The target is an archease domain-containing protein from a candidate division Zixibacteria bacterium, and our sequence may cover just one domain of it. The binding site spans a helix and the strands beside it, with a mix of nonpolar and charged side chains.

Target sequence: MPFKLTDAHTSGDIGLTATGRDLAELFVDSALGLTSIMVESGGLSERRQIPIALEAETLEKLYLHWLSEIIYLKDAESFLLRGCEIRIFQTEKAILKGVLRGDTIDRQHHILKADVKAVTYYKFRLEQVGEVWQGEVVFDL

Our binder is a nanobody, which starts as: QVQLQESGGGLVQPGGSLRLSCAASGSIFSGYPIGWYRQPPGKQREWVATIFPDGDTYYADSVKGRFAISRDNAKNTVYLQMNDLKPEDTAVYYCNARGFRGSSWGQGTQVTVSS

Modelled complex:
């Protein structure tokens, strides 16, 4: 319902589209979609909690930083996101703050899938259409 | 040029209280969320609580309702009020300022909850 995975036009890459009724829902759904590319989510606990704080000049850049941070936490901290509680608002900058909930990678219990290396700018967008927020992103594998 | 300095640790009985302090440099205090992490004996470091420059607070589930994080803008200091302490709260507590793609850590203060 909240996201779809698509083949990118090139070998090895994977696309994600997501929707949300507000920015936070869109960001959460996009992040859970990203997790689903990397691991079977049913095996993840929420025992590990990580605070998060991001800012960017625009909401679109914040969206890019958000997804990039999830990849970074996987690489640098062995963290796989299972859920989160976030708030997003804009003052002079776009701001995200909240708590990530998830698990440390455990090769005995987790069924790992693709290794996502990066967010790309190809078809990258964040926009509001009517009352619905939409996001599209292609990940480099 | 110390950027984060913890104090206030000690020995306390179960059910007791302690207040930890984290003094921060002005640029750290005004620019970054500041929080507390703890490392129990033989375990990995875990997040406890964070306060943002605008005053918003967040807590790990294990401490909600018992711990309160606050800030004093005049002293560039963040406090962690720890109430109803339990033996499992025994740990070295670290102050942390989280920037983009990095963190600054204090040196830690020991909290021991024991009869």

Residues are numbered sequentially along each chain, with no antibody numbering scheme. Every structure and outcome here is computed, and none is measured.

## Round 1: R101L

We begin in the nanobody's CDR3 with R101L, which ranks far better than the starting design. The arginine formed a salt bridge with target E69 and lay against Y72. Leucine keeps the Y72 contact and makes a backbone hydrogen bond to E69, while binder R98 gains a salt bridge to target E77. We can infer that a compact, nonpolar side chain suits the spot beside this aromatic ring. We carry R101L forward.

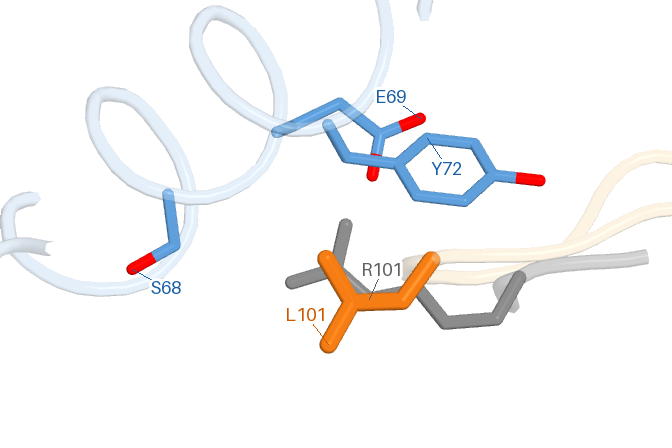
R101L near target S68, E69 and Y72, with the old side chain gray, the new one orange and target residues blue. Each close-up shows one of several predicted models, with close polar atoms joined by dashes; a bond that most other predictions lack is treated as absent in the text.

## Round 2: Y58E and F100Y

Together, Y58E in CDR2 and F100Y in CDR3 are predicted to boost binding. Glutamate at 58 still touches target V99, but gives up the tyrosine's hydrogen bond to R87 and its contact with G98. At 100, tyrosine covers the same target residues as phenylalanine: L54, H65, S68 and E69. Elsewhere, binder K64 no longer sits near the like charge of the target's own R101, though binder D61 loses its salt bridge to that arginine. We cannot credit either mutation alone, and both stay.

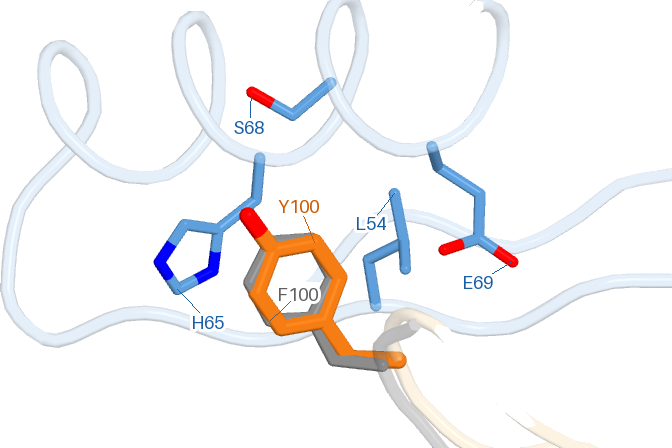
F100Y beside target L54, H65, S68 and E69.

## Round 3: R98P and Y100W

The CDR3 pair R98P and Y100W ranks far worse than the best design so far. The variant cannot be placed reliably on the target, so we have only the old contacts to go on. R98 lay along target I50 and I52 and paired with E77. Proline removes that charge and constrains the backbone, while tryptophan may be too bulky for the tyrosine's place. We keep neither.

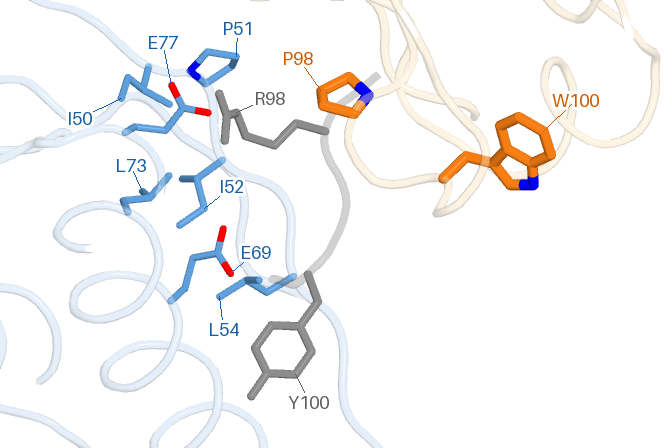
R98P and Y100W with target I50, I52, L54, E69 and E77.

## Round 4: P33L and F52Y

With P33L in CDR1 and F52Y in CDR2, we get a better predicted binder. Proline reached only target A53, whereas leucine spreads over P51, I52 and A53, plausibly burying more nonpolar surface. Tyrosine keeps the ring against target A53 and K97 and adds a hydrogen bond to the G98 backbone. Meanwhile, binder E58 takes over from D56 in pairing with target R87. Either mutation could be helping, and both go forward.

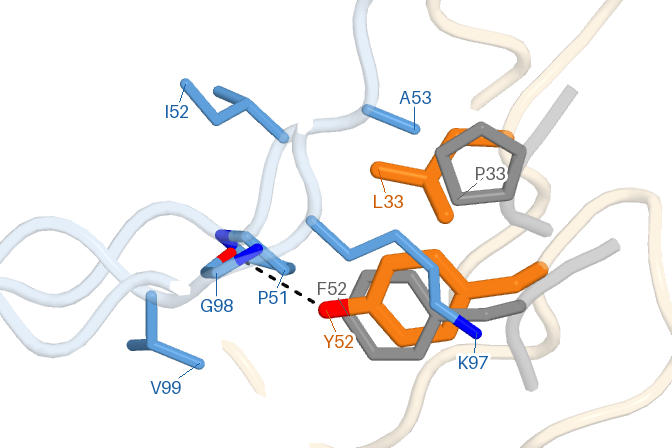
P33L and F52Y along target P51, I52, A53, K97 and G98.

## Round 5: D56E and G102T

Next come D56E in CDR2 and G102T in CDR3, and the design ranks better. Aspartate paired only with target K97, but the longer glutamate reaches R87 as well. Threonine, like the glycine before it, just grazes target Y72. Binder S103 gains a backbone hydrogen bond to Y72, and binder Y52 loses its bond to G98. The extra salt bridge is a possible explanation, though untested by itself. This becomes the best design so far.

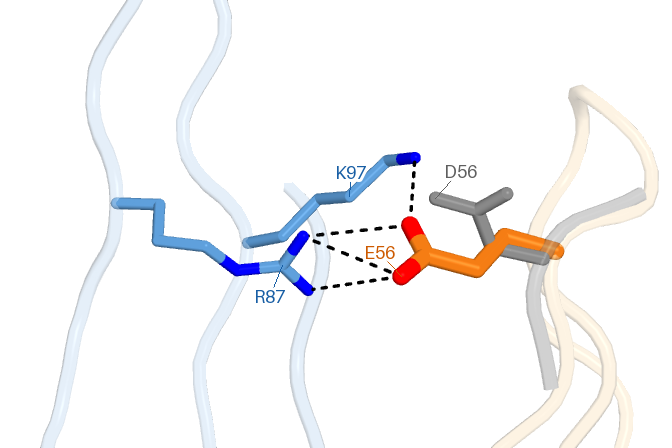
D56E with target R87 and K97.

## Round 6: L33R and Y52S

Combining L33R with Y52S is predicted to diminish binding sharply. No dependable binding arrangement emerges. L33 and Y52 had together covered the target strand from P51 to A53, with the ring also against K97. A charged arginine and a small serine are probably poor substitutes for that nonpolar cover, so we drop them.

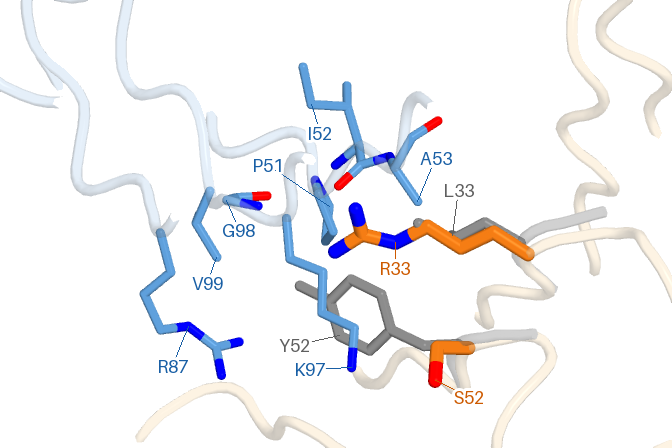
L33R and Y52S, laid onto the earlier design's pose, near target P51, I52, A53 and K97.

## Round 7: G99S and T102P

G99S and T102P, both in CDR3, make a far poorer predicted binder. The old residues only brushed target E69 and Y72, and the new ones hold no consistent contact. The larger losses are next door: binder R98 lets go of target E77, and binder Y100 and L101 come away from S68. Replacing a flexible glycine and adding a rigid proline may distort the loop. Neither is kept.

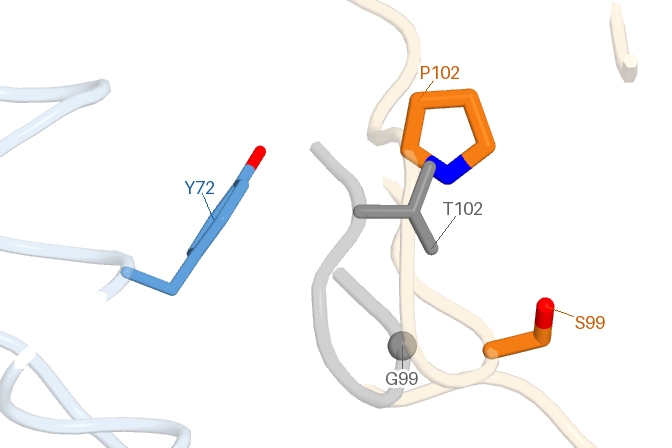
G99S and T102P near target Y72.

## Round 8: Y52T and Y100H

When we make Y52T and Y100H, the design ranks far worse. Threonine scarcely reaches target A53 and K97. Histidine stays on target H65 and hydrogen bonds to E69, but leaves L54 and S68, and the salt bridge from binder R98 to E77 also goes. A new hydrogen bond apparently cannot make up for shrinking both side chains. The tyrosines stay.

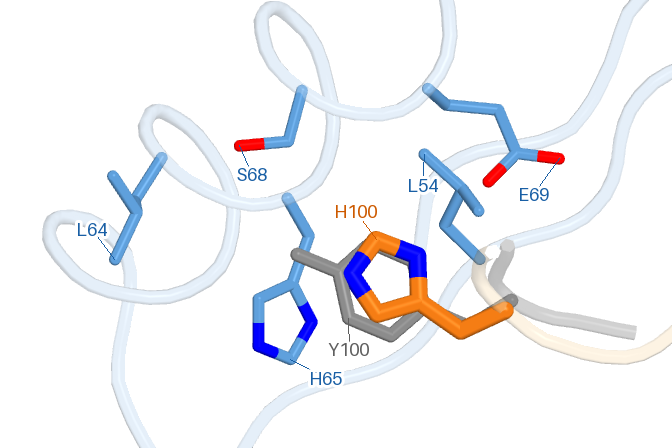
Y100H with target L54, H65, S68 and E69.

## Round 9: Y100F and S103G

Y100F with S103G leaves predicted binding about the same. Phenylalanine rests on target H65, S68 and E69, no longer on L54. Glycine keeps the backbone hydrogen bond to target Y72, and binder W105 replaces the serine's bond to E77. This suggests that neither hydroxyl is essential. With no gain, we stay with the round 5 design.

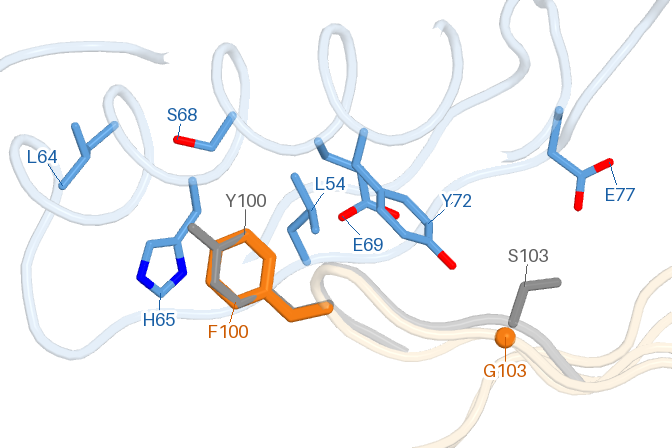
Y100F and S103G among target L54, H65, S68, E69, Y72 and E77.

## Round 10: D54Y and L101S

The pair D54Y and L101S ranks worse. In CDR2, position 54 trades its salt bridge with target K97 for a hydrogen bond to E55. Serine at 101 keeps the Y72 contact and the backbone bond to E69, and adds another bond to E69, but loses S68. The lost charge pair, the smaller nonpolar surface, or both may be responsible. We set this variant aside.

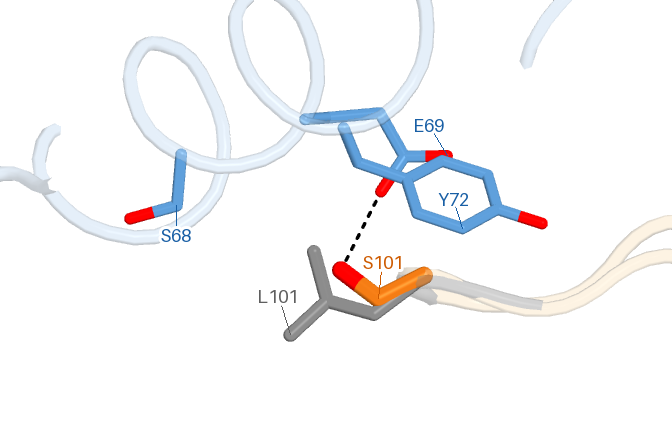
L101S beside target S68, E69 and Y72.

## Round 11: L33Y

On its own, L33Y ranks about level with the best design so far. Tyrosine gives up target P51, keeps I52 and A53, and hydrogen bonds to the A53 backbone. The trade seems even, so this position has room for a ring. We retain leucine.

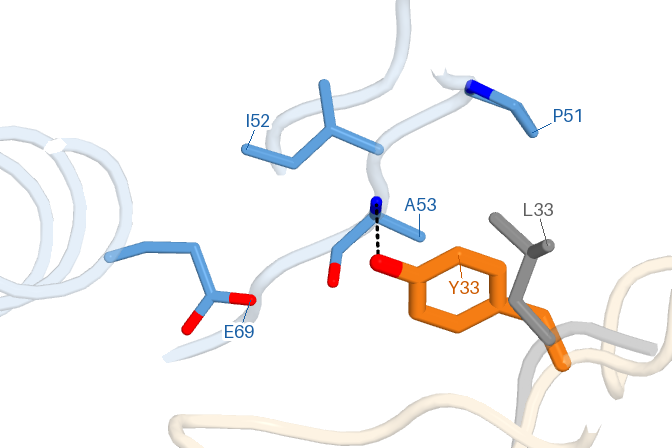
L33Y with target P51, I52 and A53.

## Round 12: L33S and L101G

Introducing L33S and L101G gives a much poorer predicted binder. Neither new residue stays in touch with the target, and the nanobody shifts position. Binder R98 loses target E77, and binder Y100 loses H65. The leucines probably help seat the nanobody on strand and helix, although we cannot separate their roles here. Both are retained.

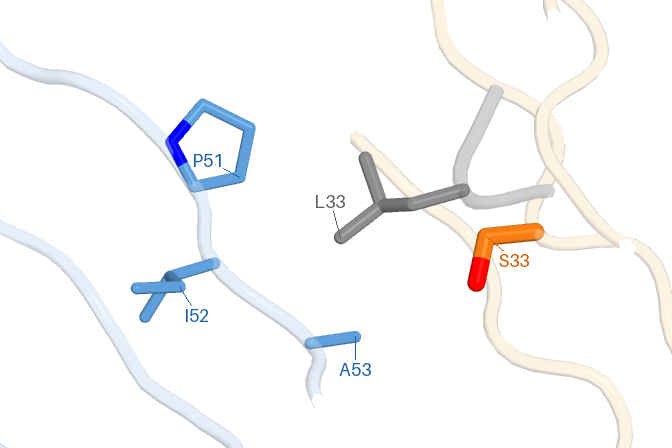
L33S near target P51, I52 and A53.

## Round 13: Y52V and D54N

Y52V and D54N, close together in CDR2, are predicted to diminish binding greatly. Valine does not maintain the ring's contacts with target A53 and K97, and neutral asparagine only skims K97 where aspartate made a salt bridge. Binder E56 and R98 also lose their pairings with target R87 and E77. Removing both ring and charge around K97 seems to loosen the wider interface, and we discard the pair.

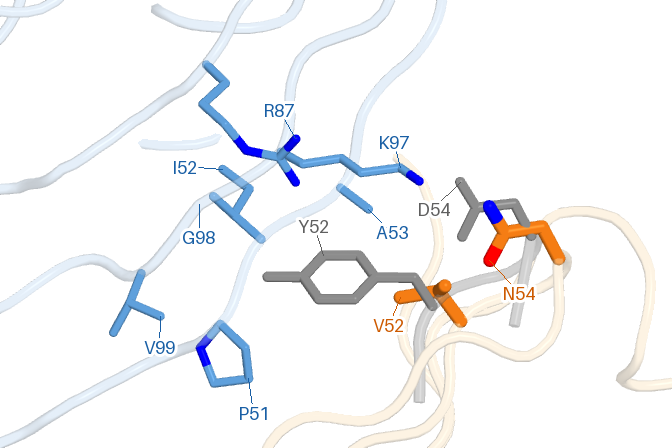
Y52V and D54N with target A53, R87 and K97.

## Round 14: Y100D

The single mutation Y100D ranks worse. The ring's contacts with target L54, H65 and S68 disappear, and a negative charge lands close to target E69. Lost packing and charge repulsion probably both contribute, so tyrosine remains.

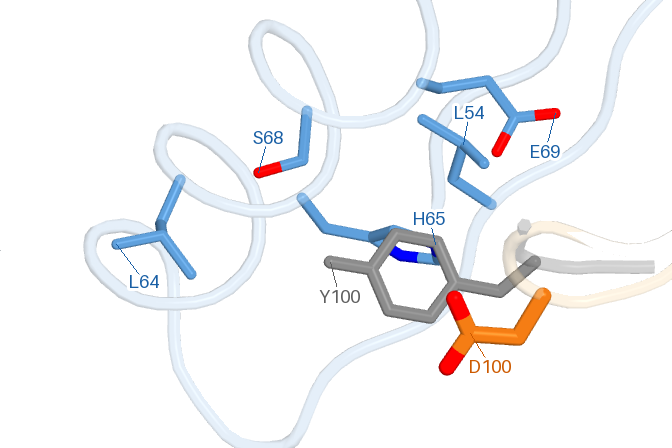
Y100D beside target L54, H65, S68 and E69.

## Round 15: E56Q and T102Y

With E56Q and T102Y, predicted binding is essentially unchanged. Glutamine exchanges the salt bridges to target R87 and K97 for a hydrogen bond to K97, and tyrosine at 102 makes only glancing contact with target Y72. The contacts do not explain why losing the bridges costs so little, but it cautions us against crediting them for round 5. We adopt neither mutation.

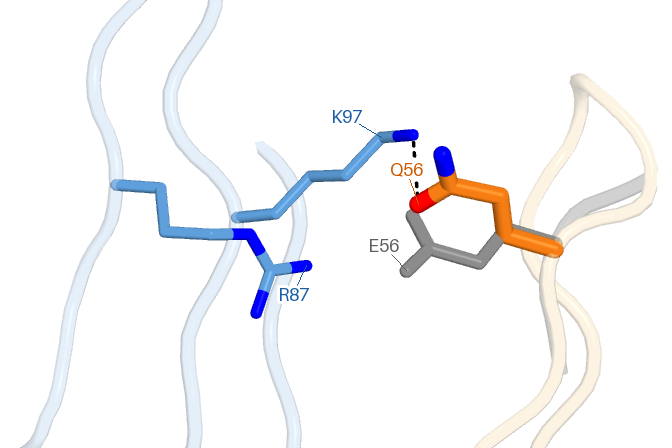
E56Q with target R87 and K97.

## The resulting design

The overall best is the round 5 design, carrying P33L, F52Y, D56E, Y58E, F100Y, R101L and G102T. It ranks far better than the start, and its interface is predicted with confidence.

Final sequence: QVQLQESGGGLVQPGGSLRLSCAASGSIFSGYLIGWYRQPPGKQREWVATIYPDGETEYADSVKGRFAISRDNAKNTVYLQMNDLKPEDTAVYYCNARGYLTSSWGQGTQVTVSS

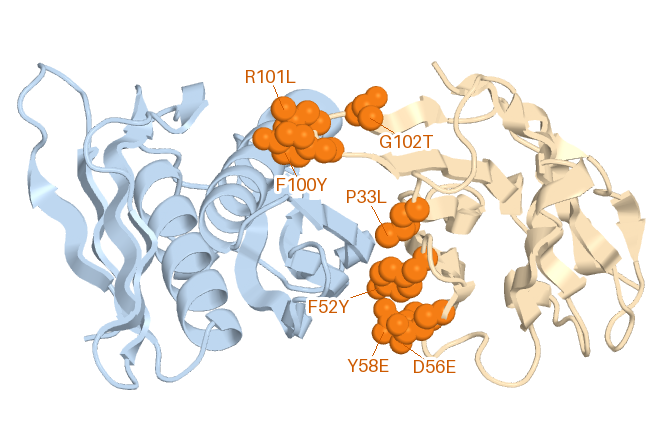
The final complex, with the target pale blue, the binder pale orange and side chains that differ from the start as orange spheres.

So what does this target want? Along its strands, the predictions favor a sizeable, uncharged side chain, leucine or tyrosine, at binder position 33, and an aromatic ring at 52 against target A53 and K97. Binder W47 and T50 add cover over target P51. The best design meets target K97 and R87 with acids at binder 54 and 56, though the charge at 56 appears negotiable.

Along the helix, the predictions favor tyrosine or phenylalanine at binder 100, against target H65 and S68. Leucine at 101, beside target Y72, brings the clearest gain from a single mutation. Binder R98 pairs with target E77, a link that several poorer variants lose.

The predictions argue against an acid at binder 100, near target E69. On the evidence of paired mutations, they also disfavor small side chains at 33, 52 and 101, arginine at 33, removing the charge at 54, and proline at 98 or 102.